Engineer: The target is conjugal transfer protein TraB from Streptomyces albidoflavus.

Target sequence: MSTDYSSVQRKLRILAKDMDNAAEDLAMMRRRMKADAGYALVTVDDLADANVSDSYVYLTGEVANQLGAAVTRVRDAQSAAEGGASAARAAGRVHRRKYGELHEIRTARTGSRGKTPKPGFFEE

Starting nanobody, numbered sequentially: QVQLQESGGGLVQAGGSLRLSCAASGTTISNDIMGWYRQAPGKQREWVAGIWSSGFTVYADFVKGRFTISRDNAKNTVFLQMNSLKPEDTAVYYCNRYNFRRNGGRGPWGKGTQVTVSS

A model of the two together, with the target as the first chain:
Amino acid sequence: MSTDYSSVQRKLRILAKDMDNAAEDLAMMRRRMKADAGYALVTVDDLADANVSDSYVYLTGEVANQLGAAVTRVRDAQSAAEGGASAARAAGRVHRRKYGELHEIRTARTGSRGKTPKPGFFEE
Amino acid sequence: QVQLQESGGGLVQAGGSLRLSCAASGTTISNDIMGWYRQAPGKQREWVAGIWSSGFTVYADFVKGRFTISRDNAKNTVFLQMNSLKPEDTAVYYCNRYNFRRNGGRGPWGKGTQVTVSS
């Protein structure tokens, strides 16, 4: 019963929306991390100009380097979420194409001739 | 000894484009974060853009999509493509590198390349 036409359509729509929401969250995280990477580079400049210990300059540079690497990984995750949303929508279109007419006929029979299609009608 | 040679500057009308180059000698820069900076007369040097060895890039807010930093590791060179130039972009432009060695940070500054944008 949980696999009827409307339930499958709803689950695919929710999955697509969940993947869109994940992609938006990752986009915001990526934007924040890009700003932090830029600030880290400016901080390396400030520390170097202030003749601060080489250890601090080096460590700040490593933070900048690792932030840049992390942004790349977040971008990849964002792309994967966008692909997931696209795939869920494609699956929904295929499912609707294969079973949608039958569902419309069944739900429209309230107030028409009043006959439910034969059971074999749903086996395709 | 490590040297960075900036080139590609010149006089250009507002709205025009220039492509700056930063060629490195005495070291390979392919593993370094590289940056472009600028200094207008009477102002402090300011960061413009950075590029990681992975190709990841970050820009100062004032760039607003007008500049693109890139690198060609085979040529040991970093570029700054500057479009939609404004008179306030007039400055001497410098590149520099960050390394992660114990004595790291930035190397010495080069002579820079002058960019002049007329209205």
């Amino acid at each position: 019963m949980s696999t009827d036409y409307s339930s499958v359509q709803r689950k695919l729509r929710i999955l697509a929306k969940d993947m869109d929401n994940a992609a938006e969250d990752l986009a915001m995280m990526r934007r924040r991390m890009k700003a932090d990477a830029g600030y880290a580079l400016v901080t390396v400049d400030d520390l170097a100009d202030a003749n601060v210990s080489d250890s601090y300059v080096y460590l700040t540079g490593e933070v900048a380097n690792q932030l840049g690497a992390a942004v790349t990984r977040v971008r990849d995750a964002q792309s994967a979420a966008e692909g997931g949303a696209s795939a869920a929508r494609a699956a929904g279109r295929v499912h609707r194409r294969k079973y949608g007419e039958l569902h419309e006929i069944r739900t429209a029979r309230t107030g028409s001739r009043g006959k439910t299609p034969k059971p074999g009608f749903f086996e395709e | 000894q490590v040297q960075l040679q900036e080139s590609g500057g010149g006089l250009v009308q507002a709205g025009g484009s220039l492509r700056l180059s930063c060629a490195a000698s005495g070291t390979t820069i392919s593993n370094d974060i590289m940056g472009w900076y600028r200094q207008a007369p009477g102002k402090q040097r300011e960061w413009v853009a950075g590029i990681w060895s992975s190709g990841f890039t970050v820009y100062a807010d004032f760039v607003k999509g007008r500049f693109t930093i890139s690198r060609d590791n085979a040529k040991n060179t970093v570029f700054l493509q500057m479009n939609s130039l404004k008179p306030e972009d007039t400055a001497v432009y410098y590149c520099n590198r960050y390394n992660f060695r114990r004595n790291g940070g930035r190397g010495p500054w080069g002579k820079g390349t002058q960019v002049t944008v007329s209205s």

All structures and binding outcomes here are predictions, with no affinity measurements behind them.

The first candidate has valine in place of Tyr98 and glycine in place of Asn103, both in CDR3. What happens?

Analyst: Predicted binding is improved, making this the current lead. Val98 keeps tyrosine's packing against the target's Leu41 and Val44 but gives up the hydrogen bond to Asp45. Gly103 loses only a faint contact. The binder's Phe100 shifts from target Gly61 and Asn65 to Ala48, Asp54 and Val57. Either mutation could be responsible.

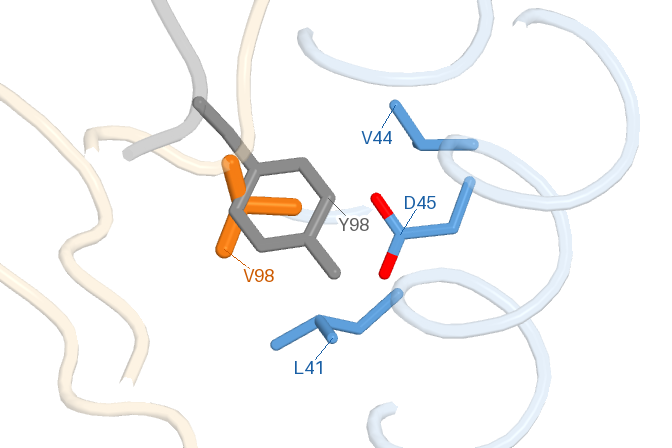
Valine in place of Tyr98 near Leu41, Val44 and Asp45, with the old side chain gray, the new one orange and target residues blue. These views use one predicted model apiece and draw its polar contacts as dashes; the discussion ignores those that don't recur across predictions.

Engineer: On that lead, what about leucine in place of Ile33, serine in place of Thr57 and glycine in place of Asn99?

Analyst: The predicted effect is positive, and all three carry forward. In CDR1, Leu33 meets the target's hydrophobic Leu41, whereas isoleucine lay against Ala64 and Asn65. Ser57 in CDR2 grazes target Lys34, as threonine did. Gly99 edges toward target Val44 and Val57, perhaps letting CDR3 settle closer.

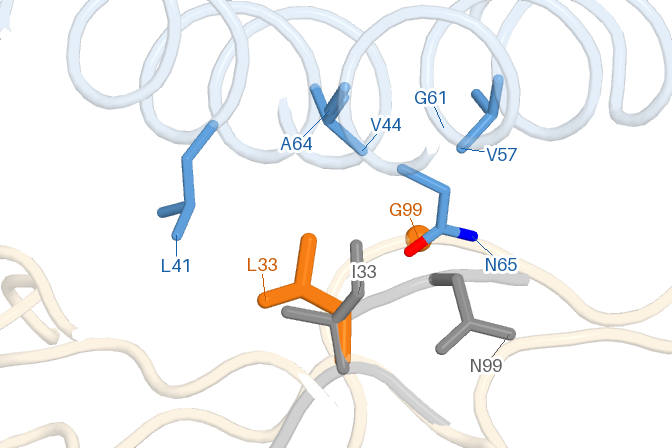
Leucine in place of Ile33 and glycine in place of Asn99, with target Leu41, Val44, Val57, Ala64 and Asn65.

Engineer: And alanine in place of Val58, with valine in place of Gly99?

Analyst: Predicted binding is greatly reduced, so the lead stays. The binder's Val58 rests on target Lys34 and Gly38, while the shorter alanine hardly reaches Gly38. Val99 contacts target Gly61, and Phe100 leaves target Asp54, suggesting a displaced loop.

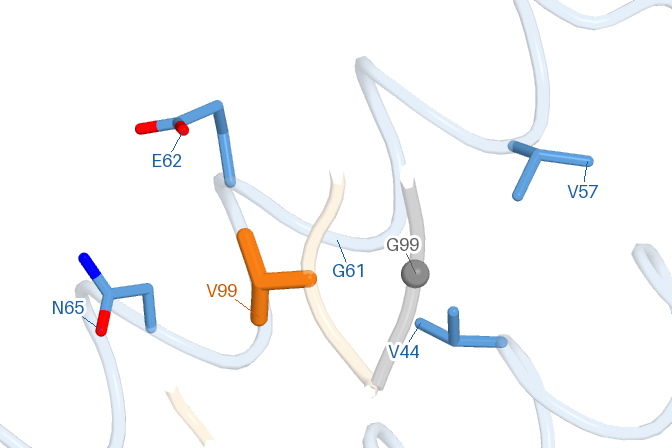
Valine in place of Gly99, with target Val44, Val57 and Gly61.

Engineer: How about histidine in place of Phe56 and threonine in place of Gly99?

Analyst: The pair is predicted to be highly damaging and is dropped. No reliable binding arrangement emerges, so the new contacts are unknown. In the lead, CDR2's Phe56 covers target Lys34, Ala37, Gly68 and Val71, a largely nonpolar patch that may suit histidine less.

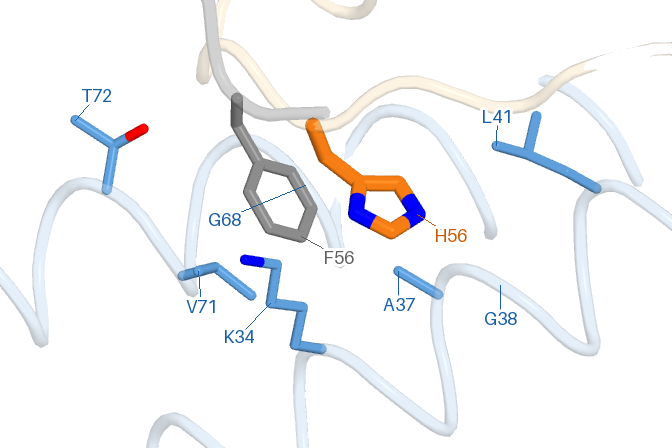
Histidine in place of Phe56, with target Lys34, Ala37, Gly68 and Val71.

Engineer: What does lysine in place of Ser54 do alongside serine in place of Phe56?

Analyst: It is predicted to destabilize the complex severely, and neither mutation is kept. Lys54 loses serine's hydrogen bond to target Thr72. Ser56 takes over that bond, but the ring's packing is gone, and Phe100 also leaves its patch. New hydrogen bonds from CDR3 apparently cannot compensate.

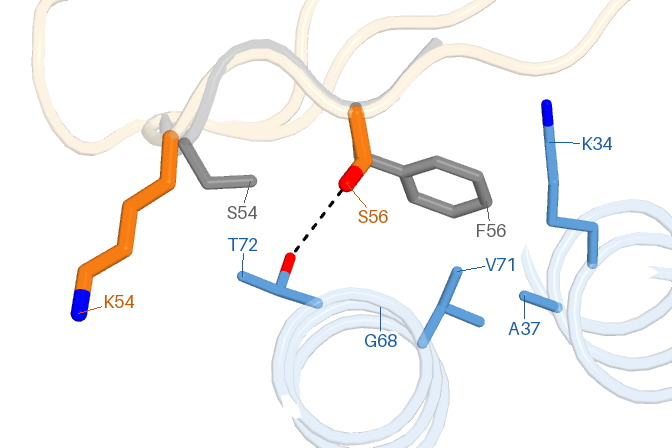
Serine in place of Phe56 and lysine in place of Ser54, with target Ala37, Val71 and Thr72.

Engineer: Suppose we have arginine in place of Ser54 and serine in place of Gly99?

Analyst: The predicted effect is strongly negative, leaving the lead as it is. The model cannot place this binder with confidence. A long, positive side chain may fit poorly where serine bonds to target Thr72, or the loop may need its glycine.

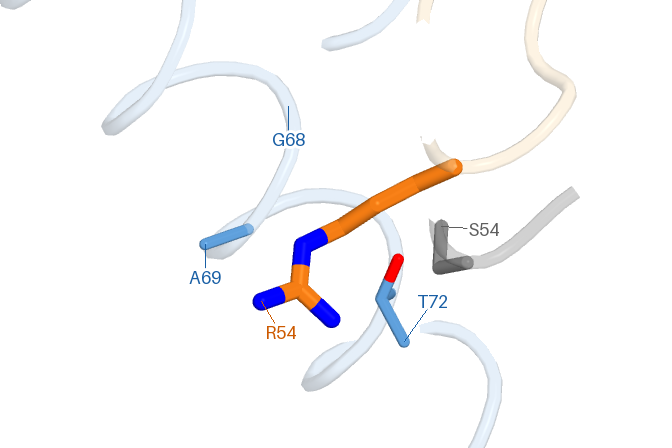
Arginine in place of Ser54, with target Gly68, Ala69 and Thr72.

Engineer: What about tyrosine in place of Val98, tyrosine in place of Phe100 and asparagine in place of Arg106?

Analyst: Predicted binding falls sharply, and the candidate is set aside. Its placement is too uncertain to read contacts from. Neutral asparagine cannot reproduce Arg106's salt bridge to target Asp45, and both tyrosines add bulk to CDR3, but their effects can't be separated.

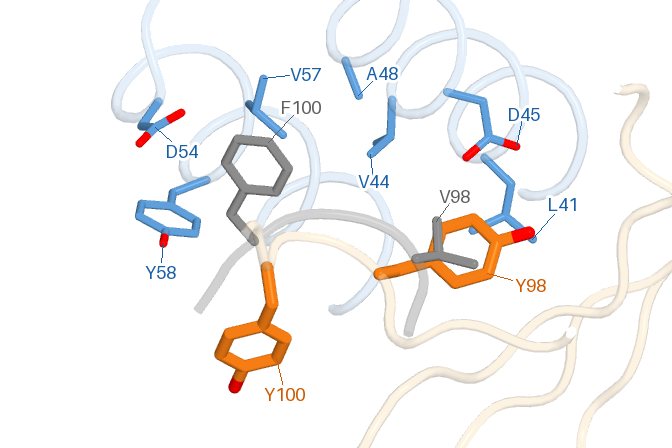
Tyrosines in place of Phe100 and Val98, with target Leu41, Val44, Asp45, Ala48 and Val57.

Engineer: And phenylalanine in place of Val98, with methionine in place of Phe100?

Analyst: This is predicted to be damaging, so the lead holds. Phe98 keeps target Leu41 but trades Val44 for charged Asp45, a poorer partner for a nonpolar ring. Met100 moves from the target's Ala48, Asp54 and Val57 to Val44 and Gly61, and the binder's Trp52 loses touch with Asn65.

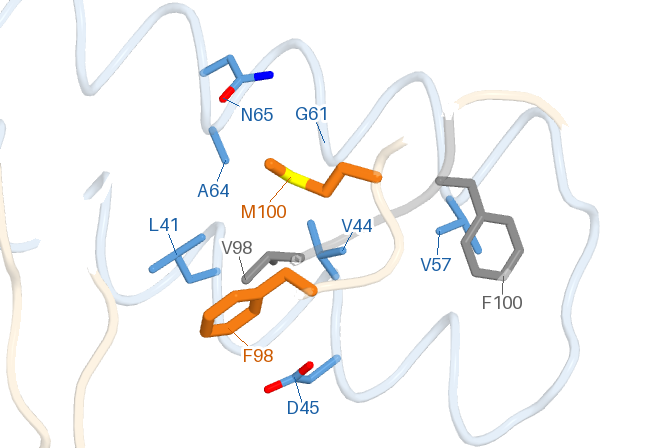
Methionine in place of Phe100 and phenylalanine in place of Val98, with target Leu41, Val44, Asp45 and Gly61.

Engineer: How does a candidate fare with aspartate in place of Leu33, alanine in place of Phe100 and glutamine in place of Arg102?

Analyst: Predicted binding is much reduced, and nothing carries forward. No dependable model of the complex results. Aspartate puts a charge where leucine meets target Leu41, which is plausibly costly. The other mutations remove the Phe100 ring and the arginine that lies against target Tyr58.

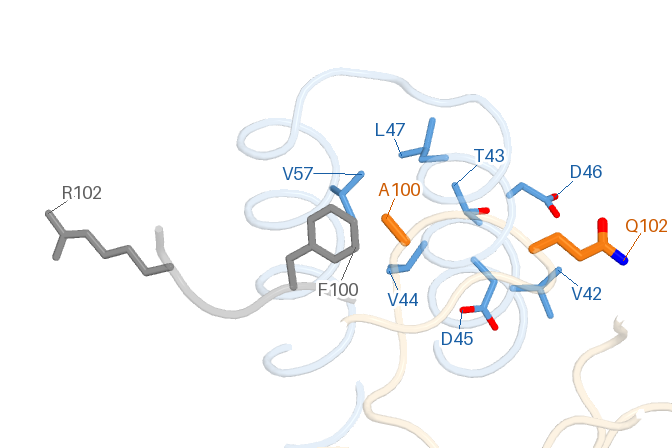
Alanine in place of Phe100 and glutamine in place of Arg102, overlaid on the lead's pose, with target Val44, Asp45 and Val57.

Engineer: What about alanine in place of Val98 and lysine in place of Arg106?

Analyst: These are predicted to destabilize the complex markedly, and both are discarded. The binder's position is unresolved. Alanine may be too small to cover target Leu41 and Val44, while lysine keeps the charge but may not match arginine's geometry at Asp45.

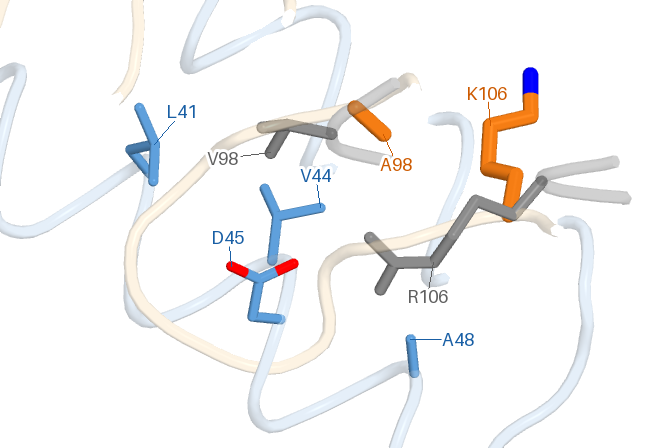
Alanine in place of Val98 and lysine in place of Arg106, overlaid on the lead's pose, with target Leu41, Val44 and Asp45.

Engineer: And isoleucine in place of Val98, with tyrosine in place of Phe100?

Analyst: The predicted effect is negative, so the lead remains. Ile98 still meets target Leu41 and Val44, and Tyr100 keeps target Ala48, Asp54 and Val57. The contacts don't explain the decline.

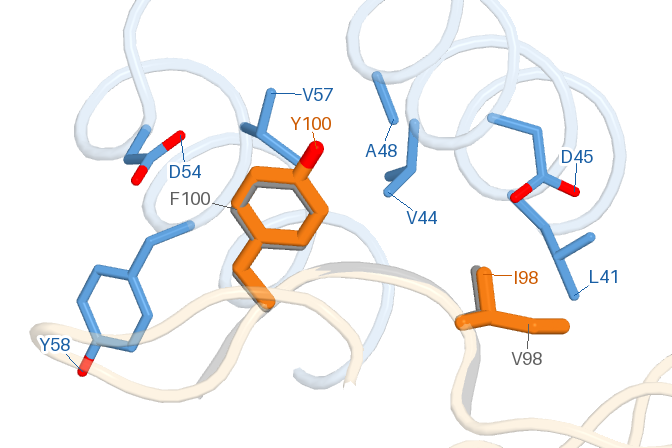
Tyrosine in place of Phe100 and isoleucine in place of Val98, with target Leu41, Val44, Ala48, Asp54 and Val57.

Engineer: What happens with glycine in place of Phe56 and alanine in place of Gly99?

Analyst: Predicted binding is heavily reduced, and the pair is dropped. Gly56 only brushes target Thr72, leaving the ring's patch uncovered, which is the likelier cost. Ala99 makes faint contacts around target Val44 and Asp45, while Phe100 slips off target Asp54.

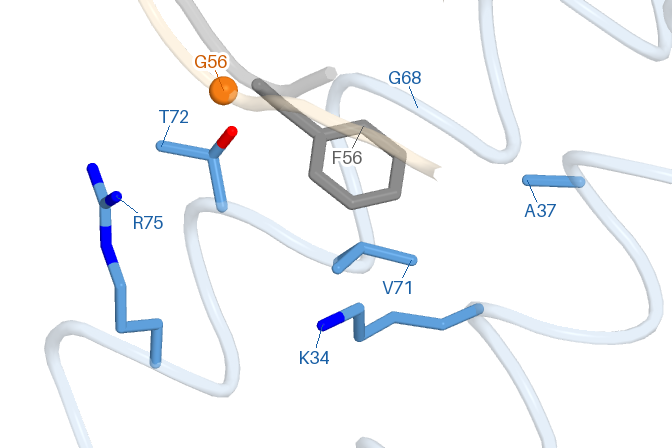
Glycine in place of Phe56, with target Lys34, Ala37, Gly68, Val71 and Thr72.

Engineer: How about aspartate in place of Ser54 and asparagine in place of Phe100?

Analyst: This is predicted to be advantageous and becomes the current lead. The binder's Asp54 preserves the hydrogen bond to target Thr72, and its charge may strengthen it. Asn100 has no lasting contact, while Gly99's backbone now bonds to target Asp45. Arg102 leaves target Tyr58, and Arg106 loses its salt bridge. So neither that bridge nor the Phe100 ring looks essential, though the contacts only partly explain the gain.

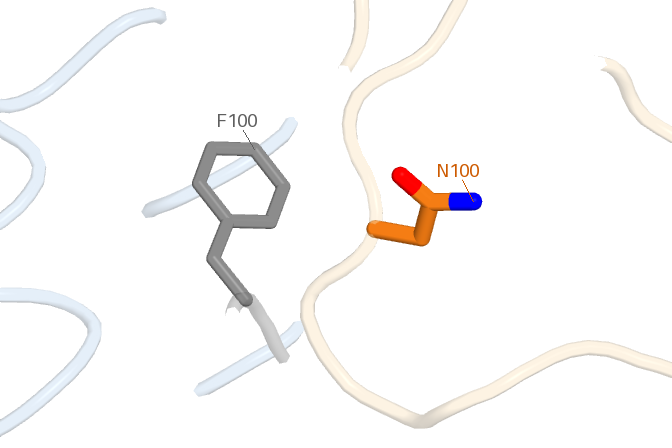
Asparagine in place of Phe100, with the old binder overlaid on the new pose and no target residue near enough to draw.

Engineer: From there, what about asparagine in place of Asp54, threonine in place of Ser57 and isoleucine in place of Val98?

Analyst: Predicted binding is reduced, and the lead stands. Each new residue keeps its predecessor's target partners: Thr72, Lys34, and Leu41 with Val44, respectively. Asn100 and Arg102 gain contacts, but Gly99's backbone bond to Asp45 disappears. That loss or the missing negative charge might matter.

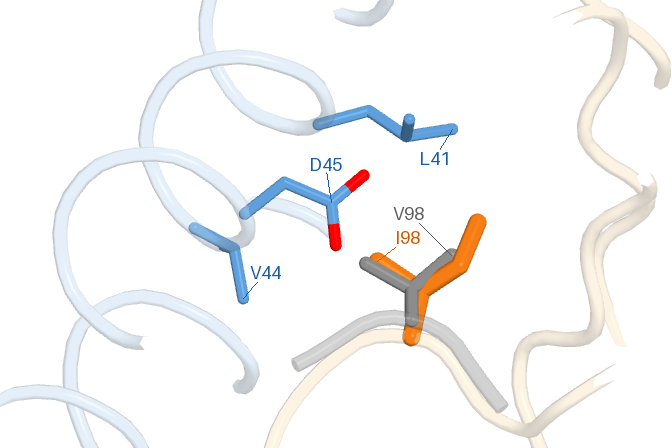
Isoleucine in place of Val98, with target Leu41, Val44 and Asp45.

Engineer: And glutamine in place of both Leu33 and Phe56?

Analyst: The pair is predicted to destabilize the complex and is not kept. Gln33 touches target Leu41 and Asn65. Gln56 retains Val71 and hydrogen-bonds to Thr72 and the Gly68 backbone, but loses the packing on Lys34 and Ala37. The binder's Trp47 also leaves Leu41. Extra polar contacts seem a poor exchange for nonpolar coverage.

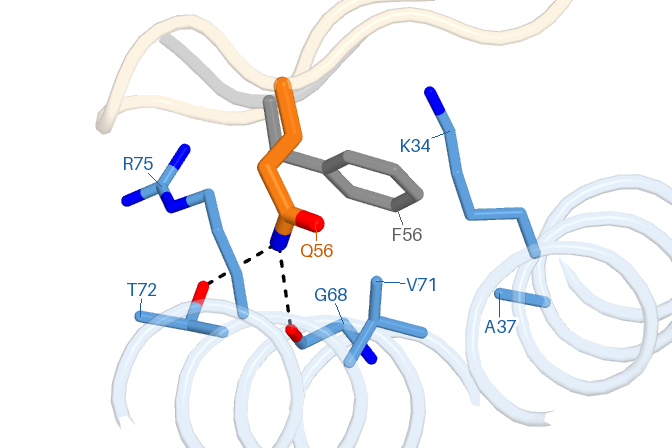
Glutamine in place of Phe56, with target Lys34, Ala37, Gly68, Val71 and Thr72.

Engineer: Which design is best overall?

Analyst: The one carrying Leu33, Asp54, Ser57, Val98, Gly99, Asn100 and Gly103. Its predicted binding is greatly improved over the start, with moderate confidence in the modelled interface.

Final sequence: QVQLQESGGGLVQAGGSLRLSCAASGTTISNDLMGWYRQAPGKQREWVAGIWSDGFSVYADFVKGRFTISRDNAKNTVFLQMNSLKPEDTAVYYCNRVGNRRGGGRGPWGKGTQVTVSS

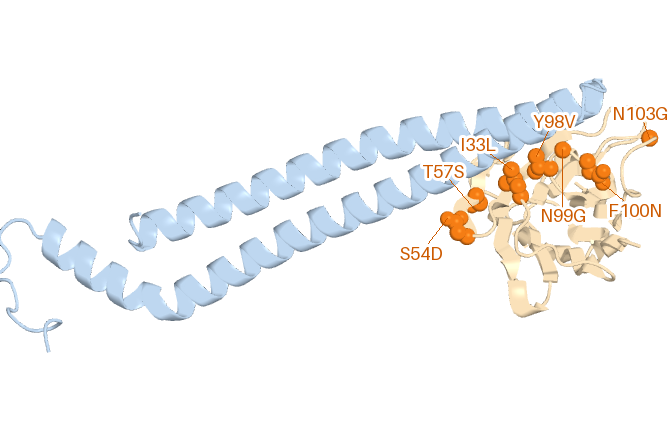
The whole final complex, with the target pale blue, the binder pale orange and side chains that differ from the start as orange spheres.

Engineer: What does this target want from a binder?

Analyst: The predictions favor nonpolar coverage of its helical face. The binder's Leu33, Trp47, Trp52 and compact Val98 surround target Leu41, while Phe56 and Val58 cover the surface around Lys34, Ala37 and Gly38.

Polar partners complete the interface. Tyr37 and the Gly99 backbone bond to target Asp45, and a short acceptor such as aspartate at binder position 54 reaches Thr72. Arg101 bonds to target Asn51 and forms a salt bridge with target Asp54, and Arg102 lies against Asp49. Position 100 can be polar.

The predictions discourage replacing Phe56 or Gly99, resizing Val98, making position 33 polar or putting a long positive residue at 54. Every mutation comes with others, however, so these individual preferences remain inferences.